The target is a DUF982 domain-containing protein from the Rhizobium/Agrobacterium group.

Target sequence: MTSHVFDRPLFVRGKHFIQEICCLDDIVDFLEEWPEEKRDVAHVVMLRACRDAVVGQFPLSAVRKNFELFLKKNDMLASIEEFPFHQQSAGDRDIGGV

Starting antibody Fv, numbered sequentially along each chain: VH: QVQLQESGPGLVKPSETLSLTCTVSGFSDDVDYDHWVRQAPGKGLEWLGVIDDDGNTIYNTPFTSRLTISVDTSKNQFSLKLSSVTAADTAVYYCARIDYLESYHWGQGTLVTVSS VL: EIVLTQSPDFQSVTPKEKVTITCRASQSVEGFLHWYQQKPDQSPKLLIKHVSILESGIPSRFSGSGSGTDFTLTINSLEAEDAATYYCQQTYTTPWTFGQGTKLEIK

Predicted complex (target, then binder):
């Protein structure tokens, strides 16, 4: 087993939630769940990148960049600014202002 | 609309370092990878290595001890240095930029002759 | 290293005829096989990526087929401008390699 954890996670916009992608295994799982009717050259290239990173033939940071682009082109890339990370505190969930 | 152009000396003495620069112009909003490929006279194409804009590199195995590829993103340039050259390194050197979907943009190529 | 062997090395062809060039890989490259055209004193030009996908701007007379280890580039009605050397390339695993080339001339 090798260390495949990114220095910064990626966030995937789901229908009802945000999915955090922290490591290579998360990307592989995501790609294996990708709808079969959408599997094109981009999907194949991402899987090759993951395969090569597992065996040390492709930089992990490059896999992260490629996956970021994959998400962006599918309008699924979320950013930390889209989420109220200041609401991570369990104490105050009411942001209505007054 | 991406255009690439190689520059550097056309003649290098044996045992010295071959040094080339590729200048890239034009717009791209995709993640791109910058490659060096060479072609010896009358022979086929040989992939040398690749660099991304963060400086991460992969080199073809025979070149790992002699080859350095570097990038200067502020100038839209990337470079090749090949040390300890011999006549076998005489070739046309191409730079290329490959987008995410593997569409290639190639430079014109520049002949480098290694001769004493 | 994956060796790509093209056939033939050279072919002289009459305009309007069909041309077939083969590429055989020493091991499976799955669908990571691409075709290039190179004219004298010019850079290689990508024709077909991933076996059969025509690059933008490439005439439809060019087509590719195959899988695994055996691949074919076809030119269905040769034009005079198609005189060039053709290379296959694999990007399945590093180092990325090219075939030795097939030179086409027009009679």
């Amino acid at each position: 087993m090798t260390s495949h954890v990114f220095d910064r996670p990626l966030f995937v916009r789901g229908k009802h939630f945000i999915q955090e992608i922290c490591c290579l295994d998360d990307i592989v799982d995501f790609l294996e769940e990708w709808p079969e009717e959408k599997r094109d050259v981009a999907h194949v290239v991402m899987l090759r990148a993951c395969r090569d990173a597992v065996v040390g033939q492709f930089p992990l940071s490059a896999v992260r960049k490629n996956f970021e682009l994959f998400l962006k082109k599918n309008d699924m890339l979320a950013s930390i600014e889209e989420f109220p990370f200041h609401q991570q505190s369990a104490g105050d969930r009411d942001i209505g202002g007054v | 609309q991406v255009q690439l152009q190689e520059s550097g000396p056309g003649l290098v003495k044996p045992s010295e370092t071959l040094s080339l620069t590729c200048t890239v112009s034009g717009f791209s909003d995709d993640v791109d990878y910058d490659h060096w490929v060479r072609q010896a006279p009358g022979k086929g194409l040989e992939w040398l290595g690749v660099i991304d804009d963060d400086g991460n590199t992969i080199y073809n195995t025979p070149f790992t001890s002699r080859l350095t590829i570097s990038v200067d993103t502020s100038k839209n340039q990337f470079s090749l240095k090949l040390s300890s050259v011999t006549a076998a390194d005489t070739a046309v050197y191409y730079c290329a930029r490959i987008d995410y979907l593997e569409s290639y943009h190639w430079g014109q190529g520049t002949l480098v002759t290694v001769s004493s | 290293e994956i060796v790509l062997t093209q056939s033939p090395d050279f072919q002289s062809v009459t305009p309007k005829e069909k041309v077939t060039i083969t590429c055989r890989a020493s091991q499976s490259v799955e669908g990571f096989l691409h075709w290039y055209q190179q004219k004298p004193d010019q850079s290689p030009k990508l024709l077909i990526k991933h076996v059969s996908i025509l690059e933008s701007g490439i005439p439809s007379r060019f087509s590719g087929s195959g899988s695994g280890t055996d691949f074919t580039l076809t030119i269905n009605s040769l034009e005079a401008e198609d005189a060039a050397t053709y290379y296959c390339q694999q990007t399945y695993t590093t180092p990325w390699t090219f075939g030795q080339g097939t030179k086409l001339e027009i009679k």

All structures and effects below are computational predictions, and none is confirmed by experiment.

The first mutant, with tyrosine in place of VH Glu102, is classified as strongly affinity-reducing in the prediction. In the starting design, this CDR-H3 glutamate forms a salt bridge with target Arg48. The mutant cannot be placed reliably on the target, so its contacts are unknown, but loss of the charge pair is a likely cause. The starting design remains the running best.

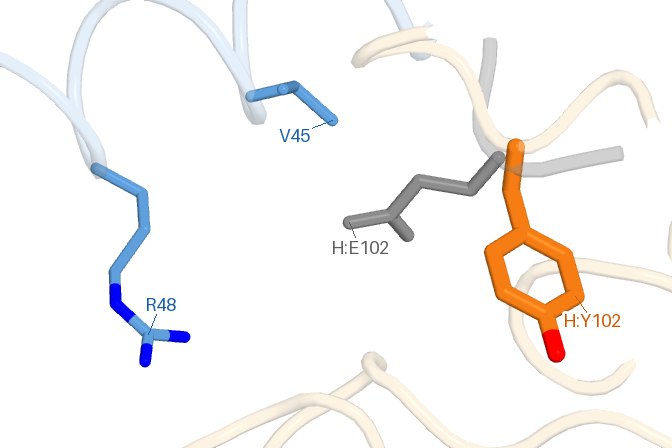
Tyrosine (orange) in place of VH Glu102 (gray), with target Val45 and Arg48 (blue). The close-ups each come from a single predicted structure, whose polar contacts are dashed; the text counts only contacts that most of the models share.

As a result of glycine in place of both VH Asp52 and VL Phe32, predicted affinity decreases sharply. The CDR-H2 aspartate only grazes target Ala62, whereas the CDR-L1 phenylalanine rests against target Val44 and Arg48. No dependable binding mode emerges for the mutant. Lost aromatic packing and looser loops could both contribute, and neither mutation is kept.

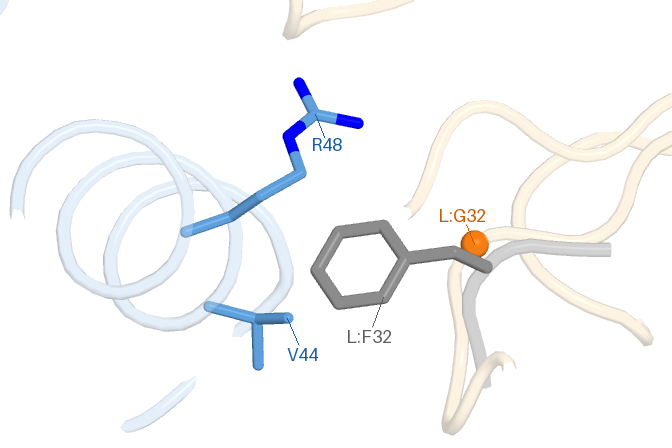
Glycine in place of VL Phe32, overlaid on the earlier design's pose, with target Val44 and Arg48.

When introduced into the starting design, leucine in place of VH Tyr100 is predicted to impair binding severely. The CDR-H3 tyrosine lies against target Ala42 and Leu69, while the mutant's position on the target is uncertain. Leucine is hydrophobic but smaller and branched, which suggests that this site needs the broad face of a ring.

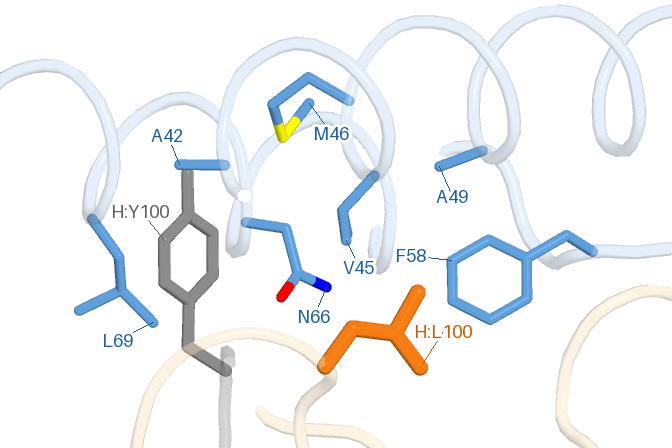
Leucine in place of VH Tyr100, with target residues including Ala42, Met46 and Leu69.

The mutant with leucine in place of VL Phe32 is predicted to be strongly affinity-reducing. The ring that covers target Val44 and Arg48 is gone, and the complex can no longer be modelled with confidence. This single mutation shows that the position matters in its own right, perhaps because a flat ring lies along an arginine better than an aliphatic side chain does.

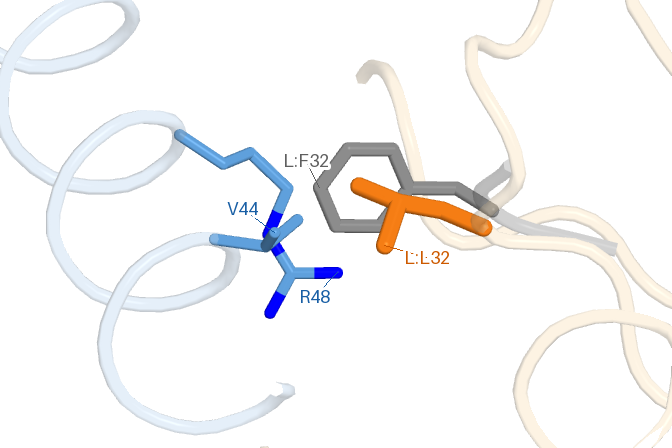
Leucine in place of VL Phe32, overlaid on the earlier design's pose, with target Val44 and Arg48.

As a result of phenylalanine in place of VH Tyr100, predicted affinity increases. The ring keeps its contacts with target Ala42 and Leu69 and also reaches target Val45, Met46, Asn66, Phe70 and Lys73. Without the hydroxyl, it may settle more readily into this largely nonpolar helical surface, at least in this background. The mutant becomes the running best.

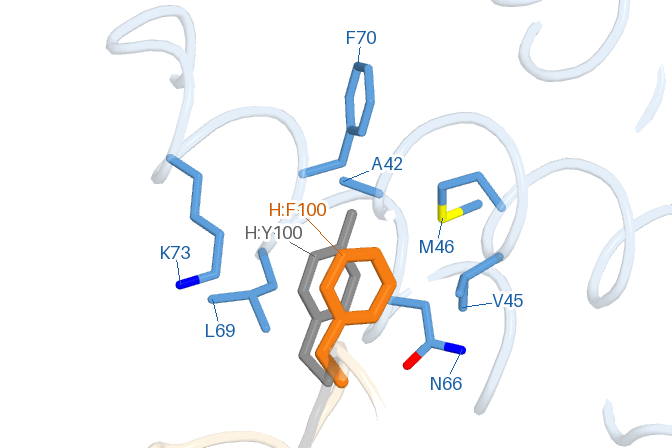
Phenylalanine in place of VH Tyr100, with target Ala42, Val45, Met46, Asn66, Leu69, Phe70 and Lys73.

When introduced together, asparagine in place of VH Asp53 and arginine in place of VH Leu101 greatly impair modelled binding. In the running best, the CDR-H2 aspartate brushes target Lys65 and the CDR-H3 leucine sits against target Ala42. The mutant has no reliable docked structure. Both mutations make the binder more positive near target lysines, and one removes a nonpolar side chain, but their effects cannot be separated.

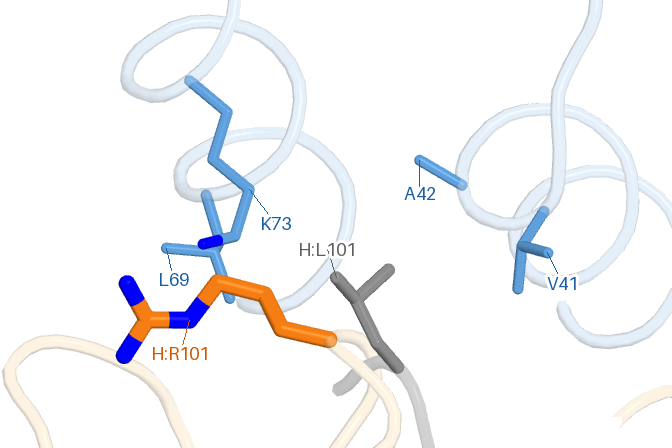
Arginine in place of VH Leu101, overlaid on the earlier design's pose, with target Val41, Ala42, Leu69 and Lys73.

The mutant with tyrosine in place of VH Asp52 is computed to be affinity-enhancing. The aspartate hardly reaches target Pro59 and Ala62, whereas the tyrosine packs against target Phe58 and Pro59. Nearby, VH Tyr33 gains contact with target Ala62 and VH Asp53 with target Lys65, while VH Asp54 replaces VH Asn56 against target Pro59. The added packing appears to outweigh a lost salt bridge between VH Asp54 and target Lys65. The mutation is carried forward.

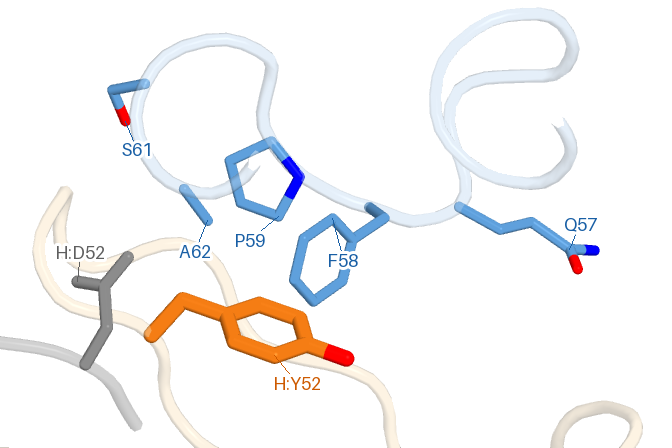
Tyrosine in place of VH Asp52, with target Gln57, Phe58, Pro59, Ser61 and Ala62.

With glutamate in place of VL Ile53 and phenylalanine in place of VL Tyr92, predicted affinity decreases. In CDR-L2, the isoleucine's packing against target Val41 dwindles to a marginal contact. In CDR-L3, phenylalanine preserves the packing and backbone hydrogen bond with target Arg51 but loses the side-chain hydrogen bond. Either loss could account for the decline, and the pair is dropped.

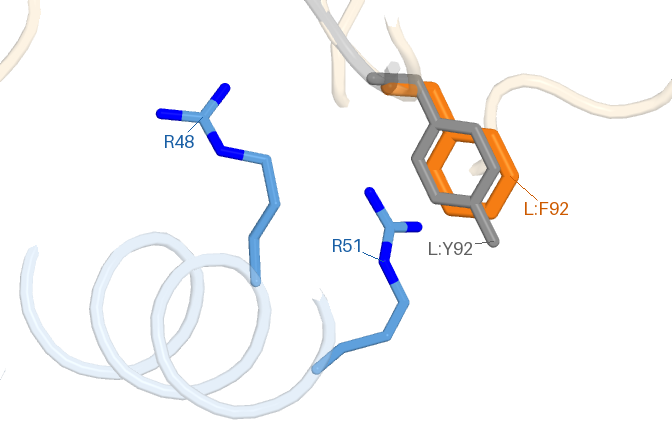
Phenylalanine in place of VL Tyr92, with target Arg48 and Arg51.

Introduced into the running best, isoleucine in place of both VH Leu101 and VH Glu102 is expected to impair binding severely. VH residue 101 shifts from target Val41 and Ala42 to Val45, and VH residue 102 gives up its salt bridge to target Arg48 without finding a stable partner. VH Phe100 also loses contact with target Val45 and Leu69. At target Arg48, a hydrogen bond from VL Thr91 disappears and one from the VL Tyr92 backbone appears. The missing charge is a plausible cause, as in the first mutant, although the altered packing may contribute.

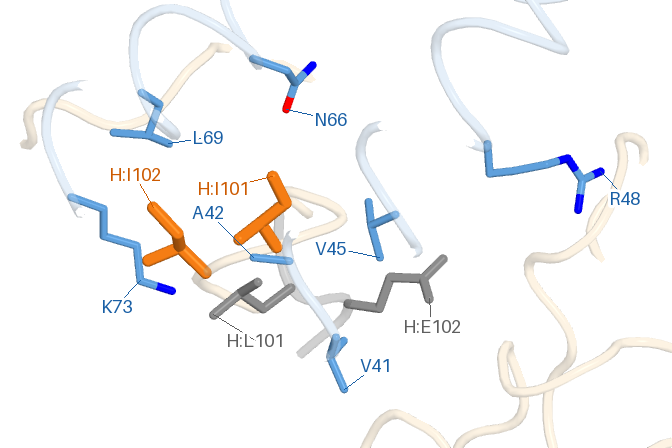
Isoleucine in place of VH Leu101 and VH Glu102, with target residues including Val41, Ala42, Val45 and Arg48.

The mutant with leucine in place of VH Ile58 and tyrosine in place of VH Phe100 is predicted to be roughly affinity-neutral. Either aliphatic residue in CDR-H2 lies against target Gln57. The tyrosine keeps contact with target Ala42, Met46, Asn66 and Leu69 but not Val45, and VL Thr94 gains a hydrogen bond to target Gln57. The hydroxyl may cost less in this background, or the leucine may offset it. The running best is unchanged.

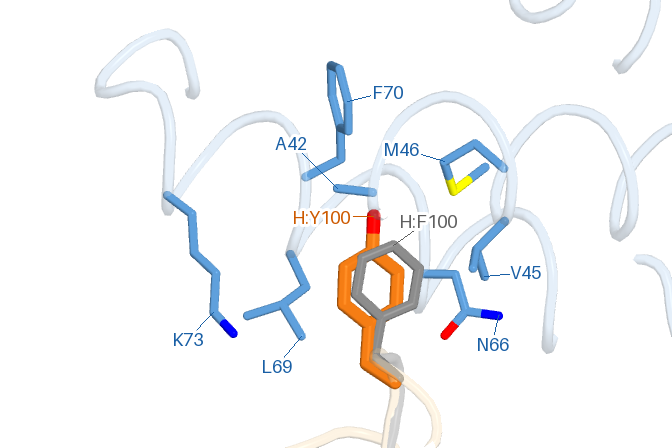
Tyrosine in place of VH Phe100, with target residues including Ala42, Val45, Met46, Asn66 and Leu69.

As a result of aspartate in place of VH Glu102 and serine in place of VL Thr91, computed affinity increases. The shorter acid retains the salt bridge to target Arg48, and the CDR-L3 serine keeps the backbone hydrogen bond to that arginine while losing the side-chain one. Elsewhere, VH Asp32 gains a salt bridge to target Lys65, VH Tyr33 hydrogen-bonds to the backbone of target Ala62, and VH Asn56 returns to target Pro59, although VH Asp53 loses its packing against target Lys65. The smaller pair may allow the whole interface to seat better. Both mutations join the running best.

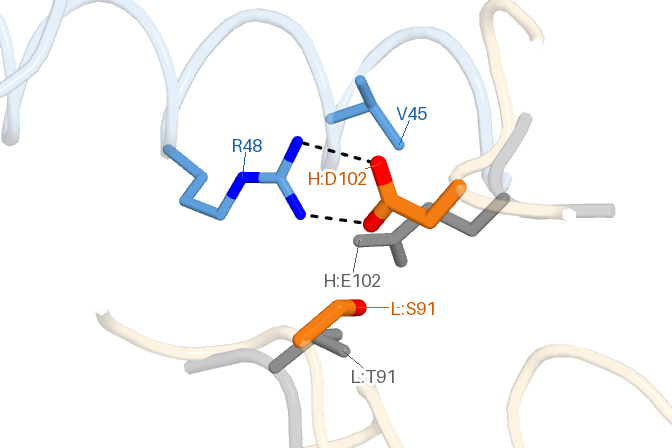
Aspartate in place of VH Glu102 and serine in place of VL Thr91, with target Val45 and Arg48.

When introduced into this binder, isoleucine in place of VL Gly31 impairs predicted binding. The CDR-L1 glycine has no persistent target contact, and isoleucine adds packing against target Val41 and Val44. However, VH Leu101 loses target Val41, VH Asn56 loses target Pro59, and VH Tyr33 loses its bond to the target Ala62 backbone. The extra bulk seems to gain local contact at the expense of the wider fit.

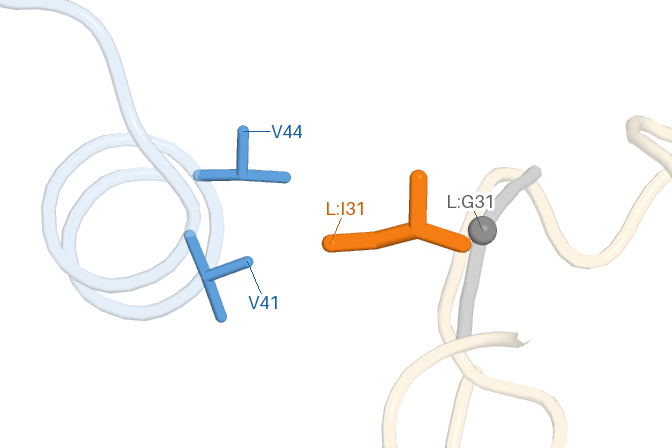
Isoleucine in place of VL Gly31, with target Val41 and Val44.

The mutant with histidine in place of VH Tyr33 and lysine in place of VH Asp54 is modelled as strongly affinity-reducing. The CDR-H1 tyrosine contacts target Phe58, Ala62 and Lys65 and hydrogen-bonds to target Asn66 and the Ala62 backbone; histidine retains only the Phe58 contact. VH residue 54 moves from target Pro59 to Ser61. The salt bridge from VH Asp32 to target Lys65 also disappears, as does some packing by VH Leu101 and VL Phe32, though VH Asp102 now touches target Val45. Both the smaller ring and the charge reversal may be responsible.

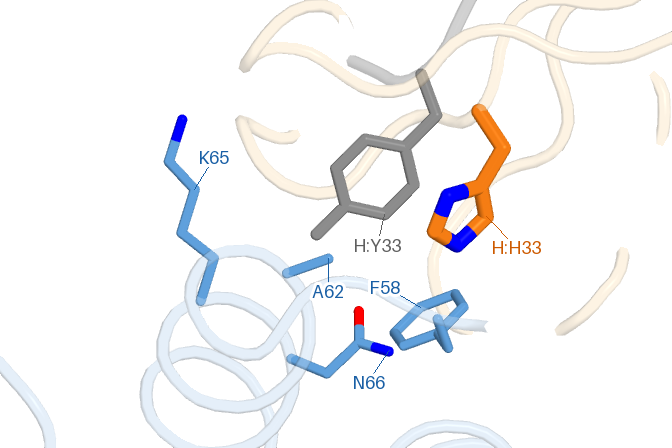
Histidine in place of VH Tyr33, with target Phe58, Ala62, Lys65 and Asn66.

With alanine in place of VH Tyr33 and aspartate in place of VL Tyr92, predicted affinity decreases sharply. Alanine maintains none of the VH tyrosine's contacts, and the links from VH Asp32 to target Lys65 and from VH Asn56 to target Pro59 are lost. The aspartate keeps the backbone hydrogen bond to target Arg51 but exchanges ring packing and a side-chain hydrogen bond for a salt bridge. The new charge pair evidently does not make up for these losses.

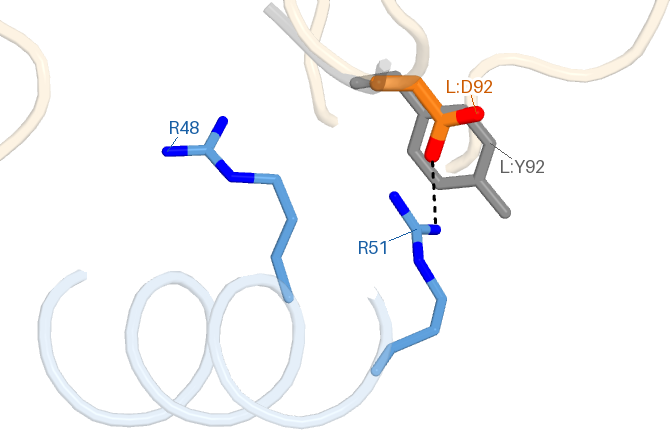
Aspartate in place of VL Tyr92 in the double mutant, with target Arg48 and Arg51.

When introduced alone, aspartate in place of VL Tyr92 impairs predicted binding, though less severely. The same exchange occurs at target Arg51, suggesting that this arginine is better served by tyrosine than by a short acid. The VH Asp32 salt bridge, the bond from VH Tyr33 to the target Ala62 backbone and the contact of VL Phe32 with target Val45 also vanish. The comparison implies that alanine at VH position 33 adds a penalty of its own in the preceding mutant.

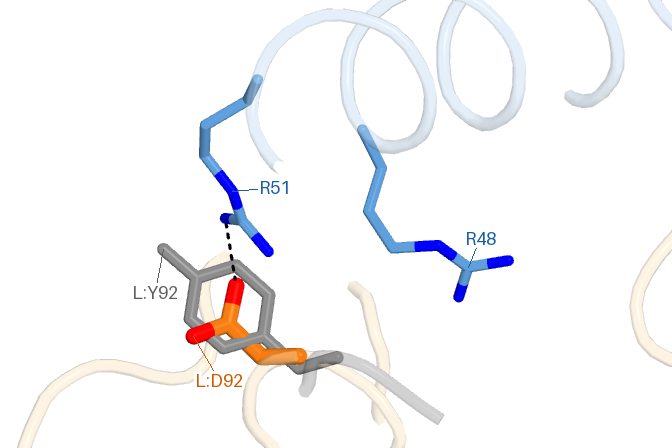
Aspartate in place of VL Tyr92 as a single mutation, with target Arg48 and Arg51.

The mutant with serine in place of VH Asp32 and threonine in place of VH Ile58 is computed to be affinity-reducing. Serine in CDR-H1 cannot maintain the salt bridge to target Lys65, and threonine only skims target Gln57, where isoleucine makes full contact. VH Tyr33 again loses its bond to the target Ala62 backbone. Either mutation could explain the result, and neither is retained.

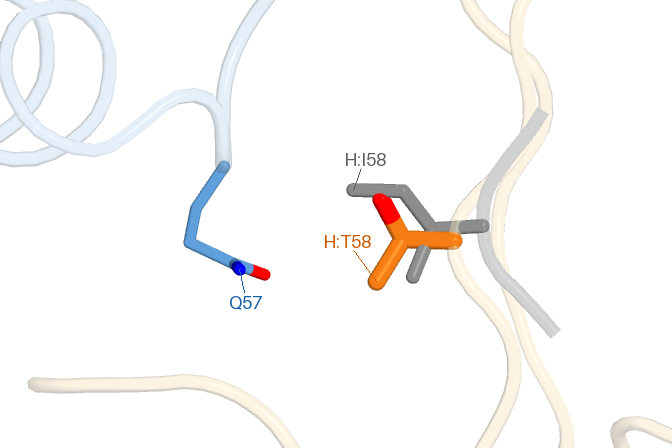
Threonine in place of VH Ile58, with target Gln57.

As a result of glutamate in place of VH Asp102 and isoleucine in place of VL Gly31, expected affinity decreases. The salt bridge to target Arg48 persists, and isoleucine again reaches target Val41 and Val44. However, VH Asp32 parts from target Lys65, and VH Tyr33 loses its hydrogen bonds to target Ala62 and Asn66. The isoleucine is unfavorable alone, and restoring the longer acid does not rescue it.

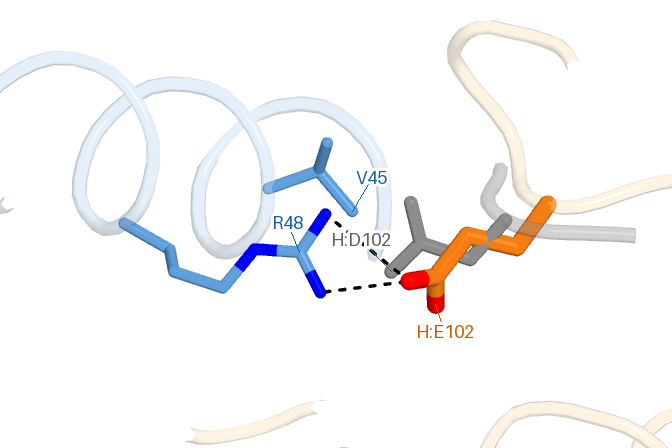
Glutamate in place of VH Asp102, with target Val45 and Arg48.

When introduced together, serine in place of VH Asp53 and aspartate in place of VH Leu101 are predicted to impair binding greatly. In the running best, VH Asp53 forms a salt bridge with target Lys65, whereas serine makes no lasting contact. VH residue 101 trades packing against target Val41 and Ala42 for a salt bridge to target Lys73. VH Phe100 also loses target Met46, and VH Asn56 loses target Pro59. The new salt bridge appears a poor substitute for what the two mutations remove, and both are discarded.

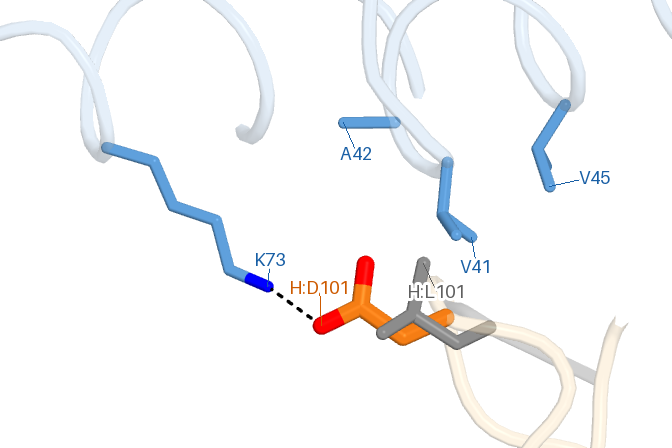
Aspartate in place of VH Leu101, with target Val41, Ala42, Val45 and Lys73.

The best design overall carries tyrosine in place of VH Asp52, phenylalanine in place of VH Tyr100, aspartate in place of VH Glu102 and serine in place of VL Thr91. It is predicted to bind far better than the starting design, with a confidently modelled interface.

Final sequence: VH: QVQLQESGPGLVKPSETLSLTCTVSGFSDDVDYDHWVRQAPGKGLEWLGVIYDDGNTIYNTPFTSRLTISVDTSKNQFSLKLSSVTAADTAVYYCARIDFLDSYHWGQGTLVTVSS VL: EIVLTQSPDFQSVTPKEKVTITCRASQSVEGFLHWYQQKPDQSPKLLIKHVSILESGIPSRFSGSGSGTDFTLTINSLEAEDAATYYCQQSYTTPWTFGQGTKLEIK

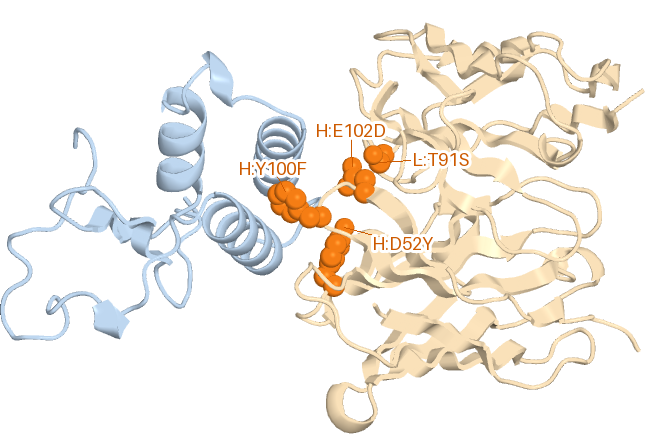
The final complex, with the target in pale blue, the binder in pale orange and the side chains that differ from the start as orange spheres.

The predictions favor a binder that covers this target's nonpolar surface with aromatic rings. VH Phe100 occupies the helical patch around target Ala42, Met46 and Leu69, where tyrosine is workable and leucine is not. VH Tyr52 covers target Phe58 and Pro59, and VL Phe32 lies across target Val44, Val45 and Arg48. Tyrosine is favored where packing combines with hydrogen bonding, as with VH Tyr33 at target Ala62 and Asn66 and VL Tyr92 at target Arg51.

They also favor an acid at VH position 102 to pair with target Arg48, best as aspartate alongside VL Ser91. Acids at VH positions 32 and 53 meet target Lys65, aliphatic residues at VH position 101 and VL position 53 cover target Val41, and another at VH position 58 rests on target Gln57, although support for these comes only from paired mutations. The changes to avoid are shrinking the interface rings, removing the charge opposite target Arg48 and adding bulk at VL Gly31. Replacing a well-packed side chain with a charged one is likewise disfavored in these mutants, even when a new salt bridge forms.